The target is a CARD domain-containing protein from a nematode of the class Chromadorea, and the sequence here may be just one domain of it. Its site is a mostly helical surface, where a small nonpolar patch is bordered by charged and polar side chains.

Target sequence: MMSADSQTLPCSRPLADLRIEQAYHLDQLRSKLTGLDMRDLVPQLVARQVLRSQEMSEVYSKEKREDQVDKLIEILKTKNHWLGPLIDALIRSGQATLAKELLAISRTKNN

The starting design was a 74-residue minibinder: DRDIRELRRMLRDLRRARDRGEVFEINFHALLRRFFDLFMRAKKAKNPRKRREMERLLEQLEDLIQELYRRANQ

Here is the predicted structure of the unmutated complex.
């Protein structure tokens, strides 16, 4: 459950607070991302310049999918503008339910 | 070498598409899947000269894919 104190768009909030909220969304999605094939998702993030191919290499270097997802989340937490591209990649990968869930969370916090 | 020839062909074909303004004809889904497969084959290549050449071509391919993807989504 989102625990934002006002559920308002943070026009007056620091960028660090936005990053913490976005990181929280990633942590909530971890188990659902584990069900995905990284071959479908990660190259789209490279195409959108969210990831470089070396970061894709770091993700795929993990043997287990759970570890691949953990590495992906770790990398995304270091990026400023991953949310939109991730939503788009989920849609293009046929994961419309996850994409809607993430979009709904985003709209609630950014309203 | 089949992998290197394929990478060179992919680069040539994409550059032609760019030069002709034909970016909306590119099947990005198939392209990205093949890019991923070749990237992983390069990581597993035992011959260091082959691996280095594939990595060089893959870097060029990544840059070109990103440019064309951007143009197609304008």
């Amino acid at each position: 459950m989102m625990s934002a104190d006002s559920q308002t768009l943070p026009c007056s909030r620091p960028l660090a607070d936005l990053r913490i909220e976005q990181a929280y969304h990633l942590d909530q999605l971890r188990s659902k991302l584990t069900g995905l094939d990284m071959r479908d998702l990660v190259p789209q993030l490279v195409a959108r310049q969210v990831l470089r191919s070396q970061e894709m290499s770091e993700v795929y270097s993990k043997e287990k999918r759970e570890d691949q997802v953990d590495k992906l989340i770790e990398i995304l937490k270091t990026k400023n503008h991953w949310l939109g591209p991730l939503i788009d990649a989920l849609i293009r990968s046929g994961q419309a339910t996850l994409a809607k869930e993430l979009l709904a969370i985003s709209r609630t916090k950014n309203n | 070498d089949r992998d290197i020839r394929e990478l060179r062909r992919m680069l040539r074909d994409l550059r032609r598409a760019r030069d002709r303004g034909e970016v909306f004809e590119i099947n990005f889904h198939a392209l990205l899947r093949r890019f991923f497969d070749l990237f992983m084959r390069a990581k597993k290549a035992k011959n260091p000269r082959k691996r280095r050449e594939m990595e060089r071509l893959l870097e060029q391919l990544e840059d070109l894919i990103q440019e064309l993807y951007r143009r197609a989504n304008q």

All structures and binding effects described here were predicted by computation, and none was measured.

The binder met the target with its second and third helices. From helix 2, L32, F35, F36, F39 and M40 covered the surface around target P43, A47, M56 and Y60, while R33 paired with target D40. From helix 3, E62, Q66, Y69 and N73 reached target V46 to Q49, S53 and R92. Each mutant was made from the current lead, the best design up to that point, and compared with it.

With F36P+Q66N, the modelled interface deteriorated sharply. Binder F36 had rested against target R39, M56 and Y60, and binder Q66 had hydrogen-bonded to target Q49 and the V46 backbone. The mutant could not be placed reliably. Proline may have distorted helix 2, or the shorter asparagine may have fallen short of its partners, but the two effects could not be separated.

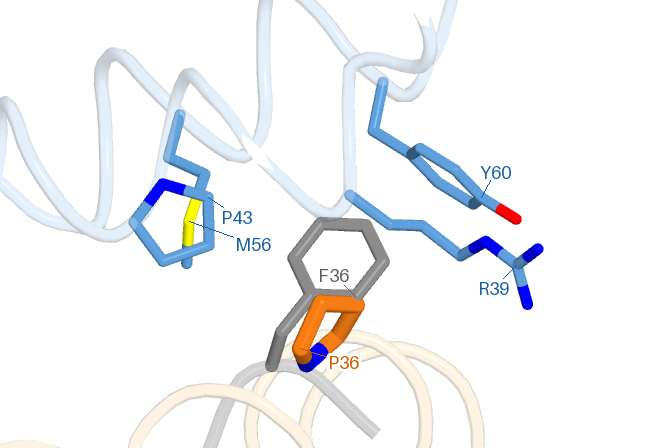
F36P laid onto the earlier pose, with the old side chain gray, the new one orange, and target R39, P43, M56 and Y60 blue. Only one of the repeated predictions is pictured each time, with dashes for its possible hydrogen bonds; some don't hold up in repeat predictions, and the text doesn't count them.

H29R improved the modelled interface. The histidine, on helix 2, had made no consistent contact, whereas arginine formed a salt bridge with target D40. Its length and dependable positive charge probably let it join binder R33 at that carboxylate. This mutant became the current lead.

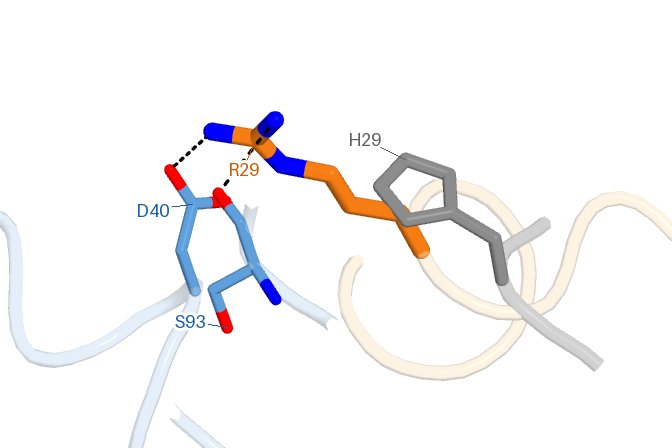
H29R beside target D40 and S93.

F35V+Y69H caused a large deterioration in the modelled interface. Binder F35 had touched target M56, while binder Y69 had lain against target A47 and R48 and hydrogen-bonded to Q44. No dependable binding mode remained. Both replacements were smaller, so lost packing at either position was a plausible cause.

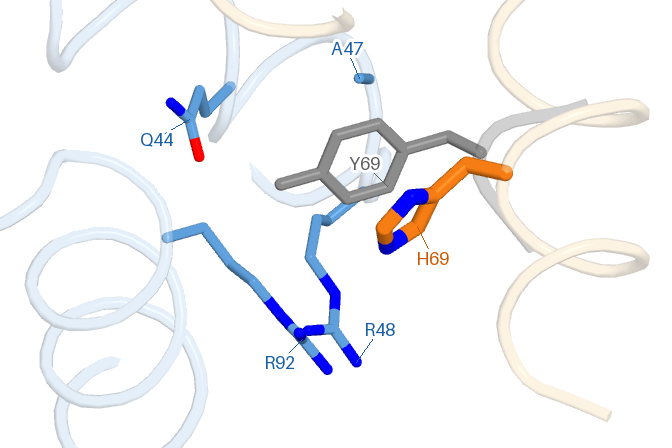
Y69H overlaid on the earlier pose, with target Q44, A47, R48 and R92.

The modelled interface improved with F35W. Where phenylalanine had reached only target M56, tryptophan spread over P43, V46 and S53 as well. The broader indole ring apparently covered the nonpolar middle of the site more fully, and W35 joined R29 in the current lead.

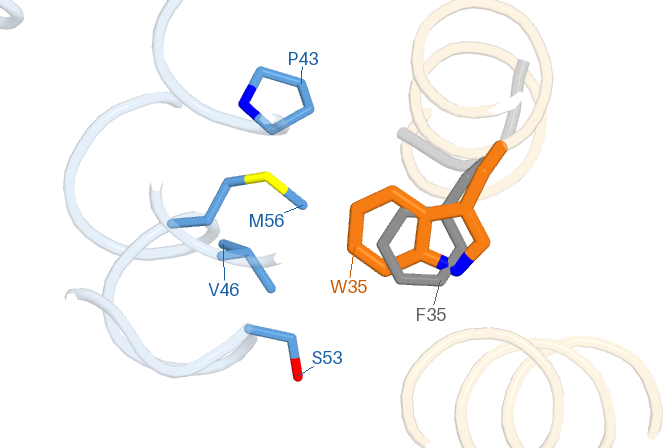
F35W with target P43, V46, S53 and M56.

R33Y made the modelled interface deteriorate severely. The arginine had formed salt bridges with target D37 and D40, despite lying near the like-charged target R39. With tyrosine there was no convincing complex, presumably because a neutral ring could not replace that attraction to the acidic edge of the site.

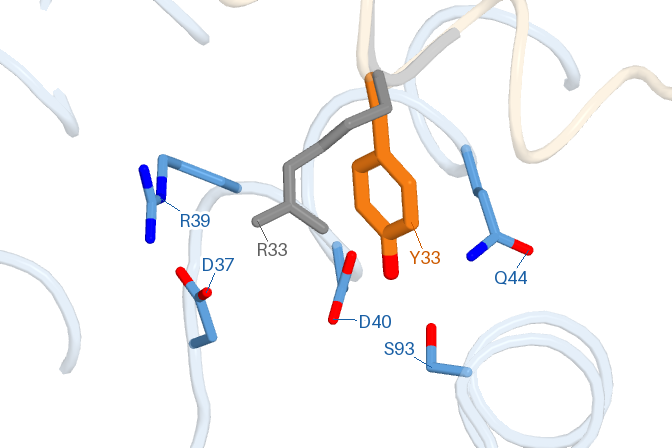
R33Y in the earlier pose, among target D37, R39, D40, Q44 and S93.

After N73D, the modelled interface was essentially unchanged. Near the end of helix 3, a hydrogen bond to target R92 gave way to a salt bridge with target R48. Elsewhere, binder R29 lost its contact with target S93, and binder R33 its bridge to target D37. Gains and losses may have cancelled, and N73 stayed.

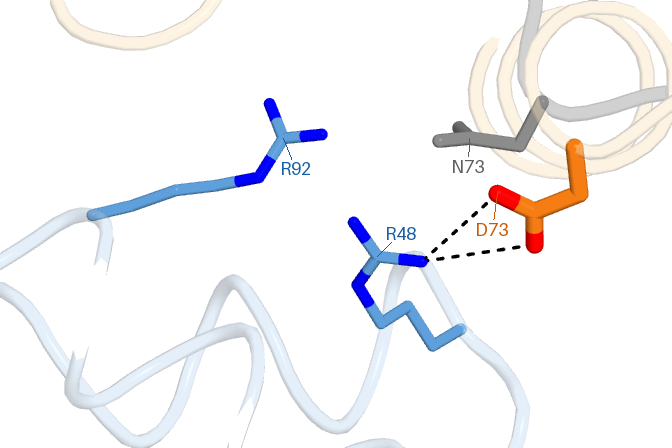
N73D with target R48 and R92.

L11I left the modelled interface much as it was. Neither side chain at this helix 1 position steadily engaged the target. Binder I65 picked up a contact with target A47, while binder R29 and R33 let go of target S93 and D37, respectively. The substitution was not kept.

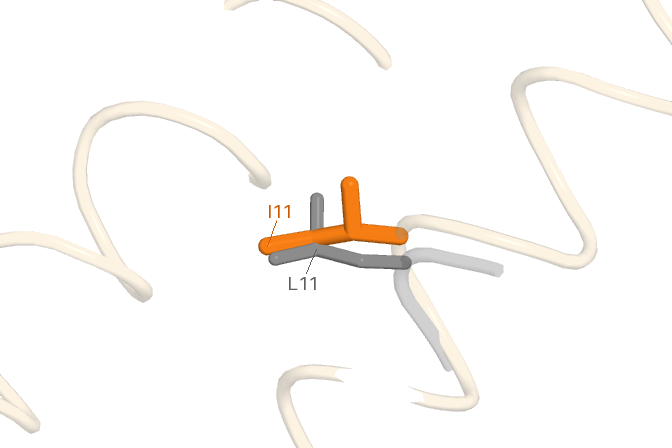
L11I, with no target residue near enough to draw.

With R33A, the modelled interface deteriorated steeply. Alanine removed the charge that had paired with target D37 and D40, and the binder's position became uncertain. Since a small side chain fared badly just as tyrosine had, the missing salt bridges were a likelier explanation than crowding.

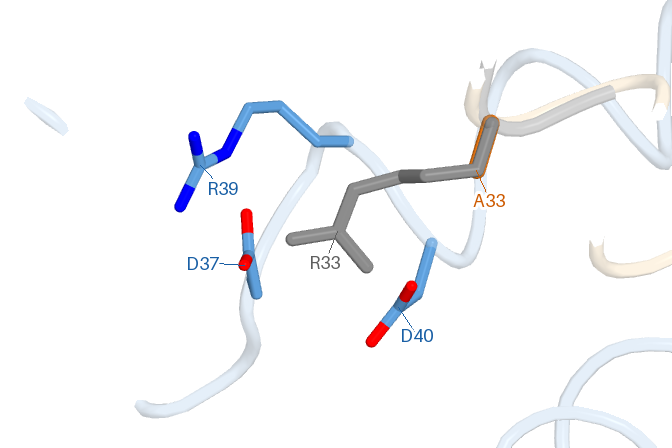
R33A superimposed on the earlier pose, near target D37, R39 and D40.

Y69R brought a major deterioration of the modelled interface. In the current lead, this helix 3 tyrosine lay over target A47 and R48 and hydrogen-bonded to target R92. The mutant had no trustworthy placement. Arginine probably both sacrificed the ring's flat packing surface and put a positive charge beside the target's own arginines.

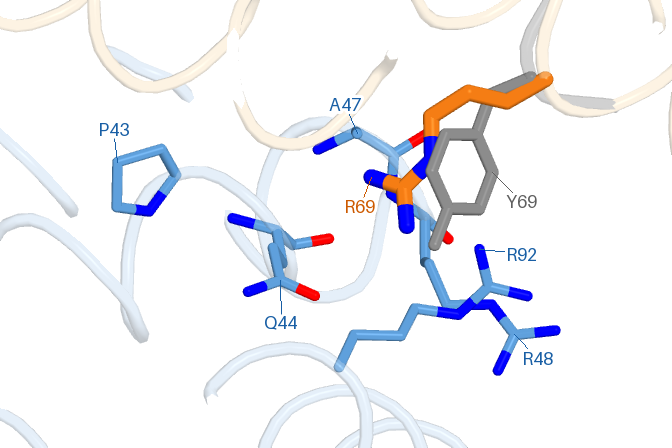
Y69R in the earlier pose, with target P43, Q44, A47, R48 and R92.

The modelled interface deteriorated greatly with L32F+K43Y. Binder L32 had nestled against target P43, Q44 and A47, whereas binder K43 had only grazed target S57. No clear arrangement emerged for the mutant. Phenylalanine may have been too bulky for the leucine's place, though the tyrosine could also have contributed.

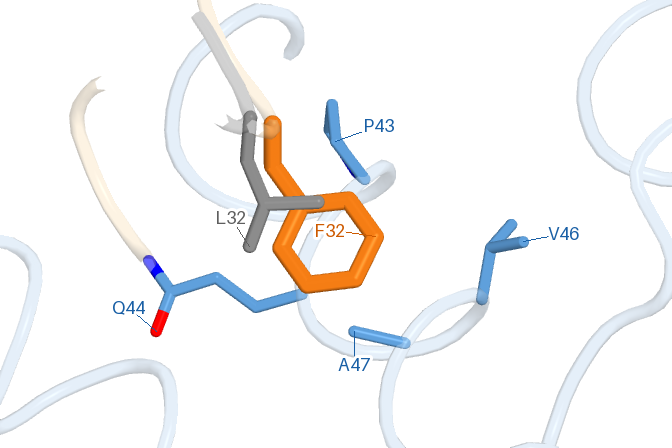
L32F laid onto the earlier pose, against target P43, Q44, V46 and A47.

R70Q made no appreciable difference to the modelled interface. Arginine and glutamine alike only brushed target Q49 from helix 3, suggesting a peripheral position. Binder Q66 lost its hydrogen bond to target Q49 at little apparent cost. The current lead kept R70.

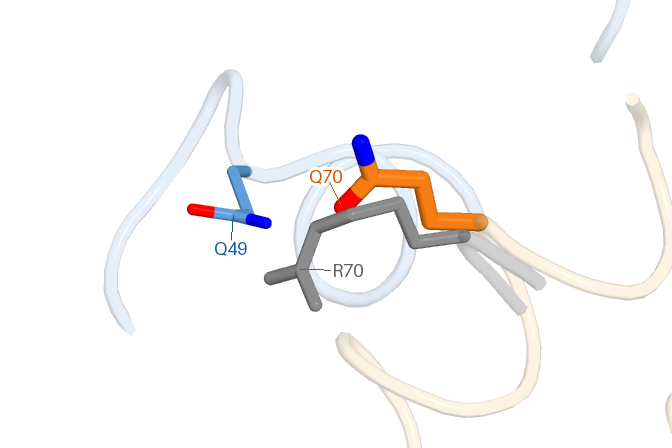
R70Q next to target Q49.

On substitution M40G, the modelled interface deteriorated heavily. The methionine had leaned on the ring of target Y60, and without it the complex was poorly defined. Glycine offers no side chain for packing and also destabilizes helices, so either effect could have been responsible.

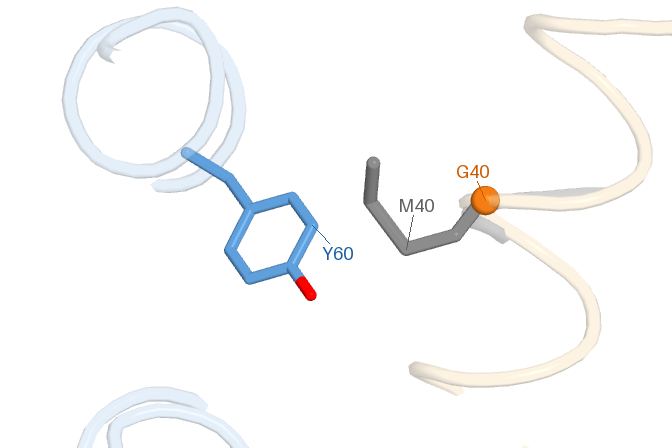
M40G overlaid on the earlier pose, beside target Y60.

E62P led to a severe deterioration in the modelled interface. The glutamate had lain against target V46 and hydrogen-bonded to both the side chain and backbone of target S53. The mutant found no reliable fit. Besides removing those bonds, proline lacks the amide hydrogen that a helix needs and may well have bent helix 3.

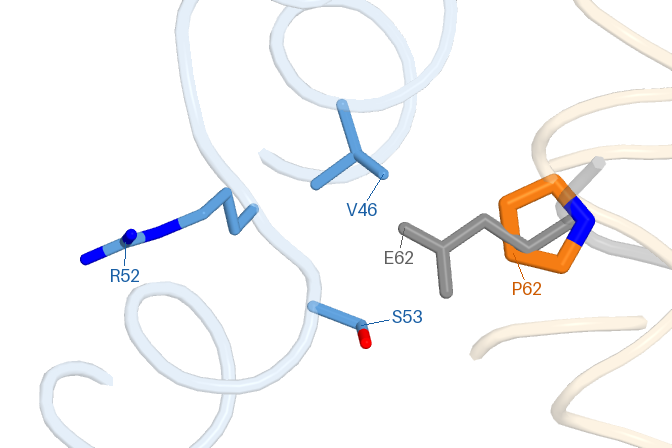
E62P in the earlier pose, with target V46, R52 and S53.

For F39L, the modelled interface deteriorated sharply. The binder's phenylalanine had spanned target S53, M56 and S57, and the leucine mutant could not be positioned with confidence. Leucine is nonpolar and sits comfortably in helices, so the ring's reach and flat shape were probably what mattered.

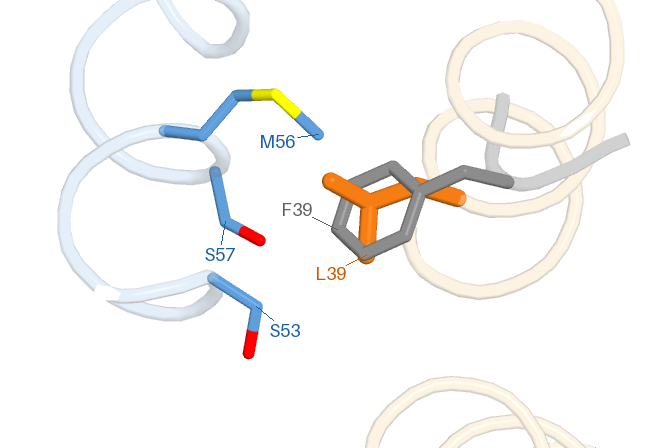
F39L with target S53, M56 and S57.

The modelled interface held about level with F36T. Threonine retained the phenylalanine's contacts with target P43, M56 and Y60 but not with target R39. That arginine now formed a salt bridge with binder D37 and no longer had the charge of binder R33 close by, while binder W35 lost touch with target P43. The ring at position 36 thus seemed dispensable, although threonine was not adopted.

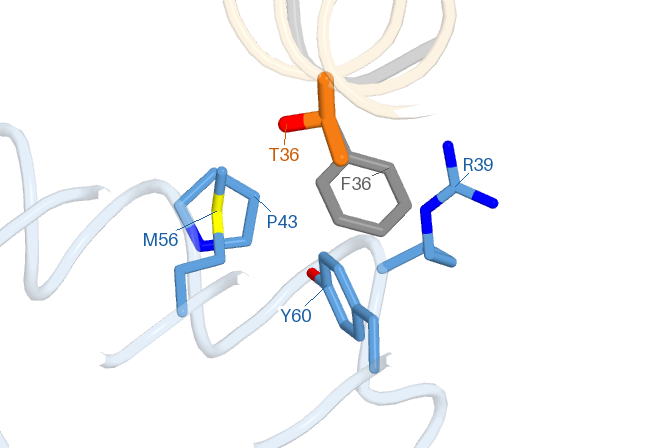
F36T among target R39, P43, M56 and Y60.

L32G produced a large deterioration of the modelled interface. It stripped away the side chain that had covered target P43, Q44 and A47, leaving no credible bound arrangement. This single substitution showed that position 32 mattered in itself, probably through packing, support for helix 2, or both.

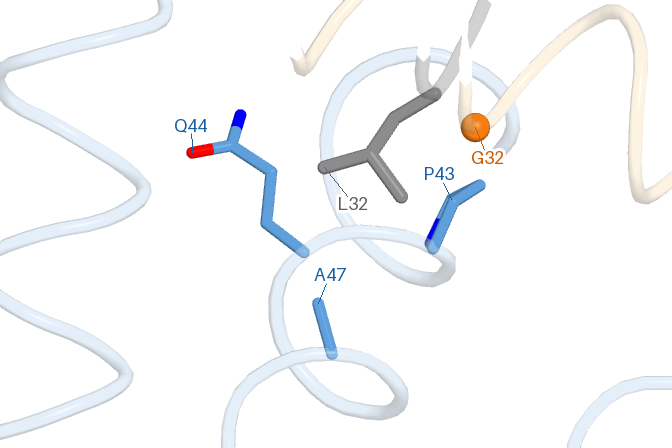
L32G facing target P43, Q44 and A47.

With R33L+D37Q, the modelled interface deteriorated drastically. Binder R33 had bridged to target D37 and D40, whereas the binder's own D37 had hardly reached target R39. The mutant lacked a well-defined position. Loss of the arginine's charge would fit the tyrosine and alanine results, though the glutamine's share was unknown.

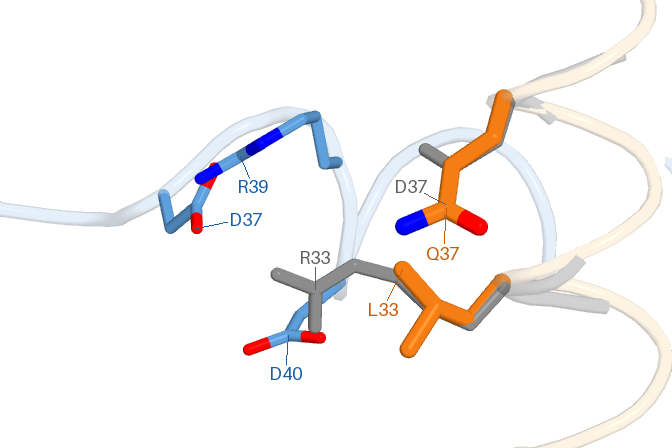
R33L+D37Q superimposed on the earlier pose, with target D37, R39 and D40.

L32S+W35V made the modelled interface deteriorate greatly. Together, these neighbours on helix 2 had covered target P43, Q44, V46, A47, S53 and M56, and no dependable complex was predicted without them. A small polar serine and a short valine probably left the nonpolar patch poorly covered, but neither could be blamed alone.

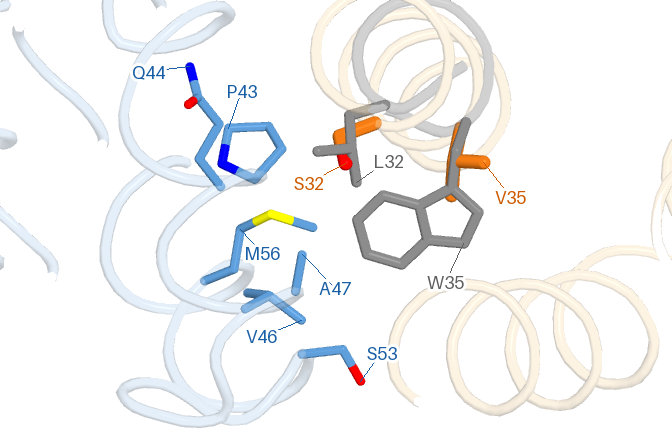
L32S+W35V in the earlier pose, with target P43, Q44, V46, A47, S53 and M56.

With F36A+E62K, the modelled interface improved. Alanine still touched target P43 and M56 but gave up R39 and Y60, and lysine stayed against target V46 without the glutamate's hydrogen bonds to target S53. Binder M40 and K43 settled onto target S57, binder Y69 gained a hydrogen bond to target Q44, and the charges of binder R33 and target R39 were no longer close. Meanwhile, binder W35 lost target P43 and binder F39 lost target S57.

Removing the ring may have let helix 2 seat itself differently, but neither substitution was tested alone, so the credit belonged to the pair. Their acceptance also suggested that the earlier prolines at these positions had harmed the backbone more than the side-chain contacts. Both substitutions were carried forward.

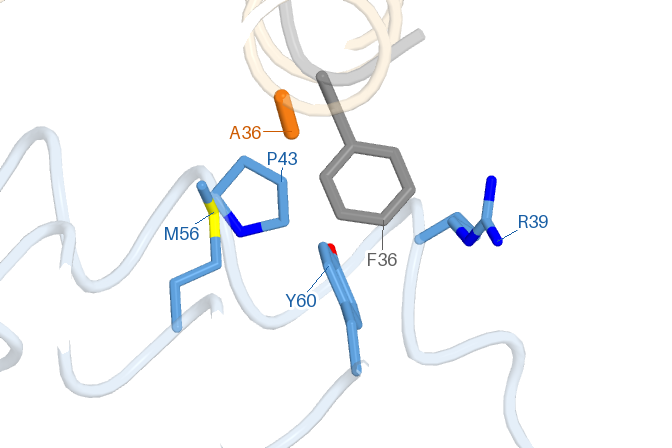
F36A with target R39, P43, M56 and Y60.

The best design overall was H29R+F35W+F36A+E62K, whose interface was confidently predicted and greatly improved over the starting model.

Final sequence: DRDIRELRRMLRDLRRARDRGEVFEINFRALLRRWADLFMRAKKAKNPRKRREMERLLEQLKDLIQELYRRANQ

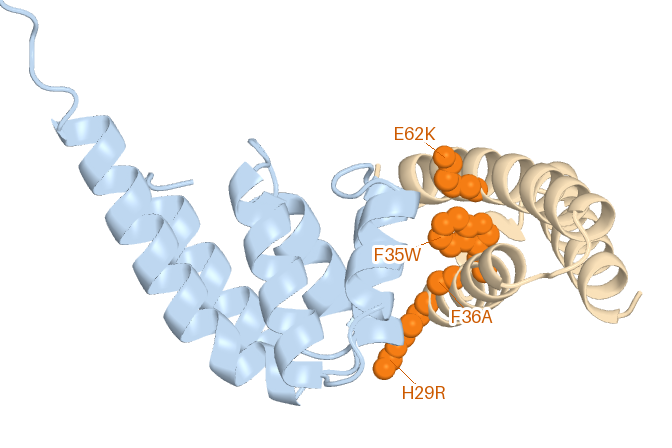
The whole final complex, with the target pale blue, the binder pale orange, and side chains that differ from the start as orange spheres.

Taken together, the predictions favored a nonpolar face on binder helix 2 with carefully matched side-chain sizes. That meant leucine at 32 against target P43, Q44 and A47, tryptophan at 35 over target V46 and M56, phenylalanine at 39 on target S53 and M56, and methionine at 40 beside target S57 and Y60. Binder position 36 could be small, with alanine favored in the company of lysine at 62. Next to this face, the models preferred arginines at binder positions 29 and 33, both paired with target D40. On helix 3 they favored tyrosine at 69, lying over target A47 and R48 and hydrogen-bonding to Q44 and R92. Binder Q66 and N73 added hydrogen bonds to the target's V46 backbone and R92, respectively, although Q66 was never changed alone and position 73 tolerated aspartate.

The predictions argued against proline or glycine in the contacting helices, a neutral residue at binder position 33, arginine at 69, and trimming the side chains at 32, 35, 39 or 40. The substitutions tried at binder positions 11, 70 and 73 made little difference to predicted binding.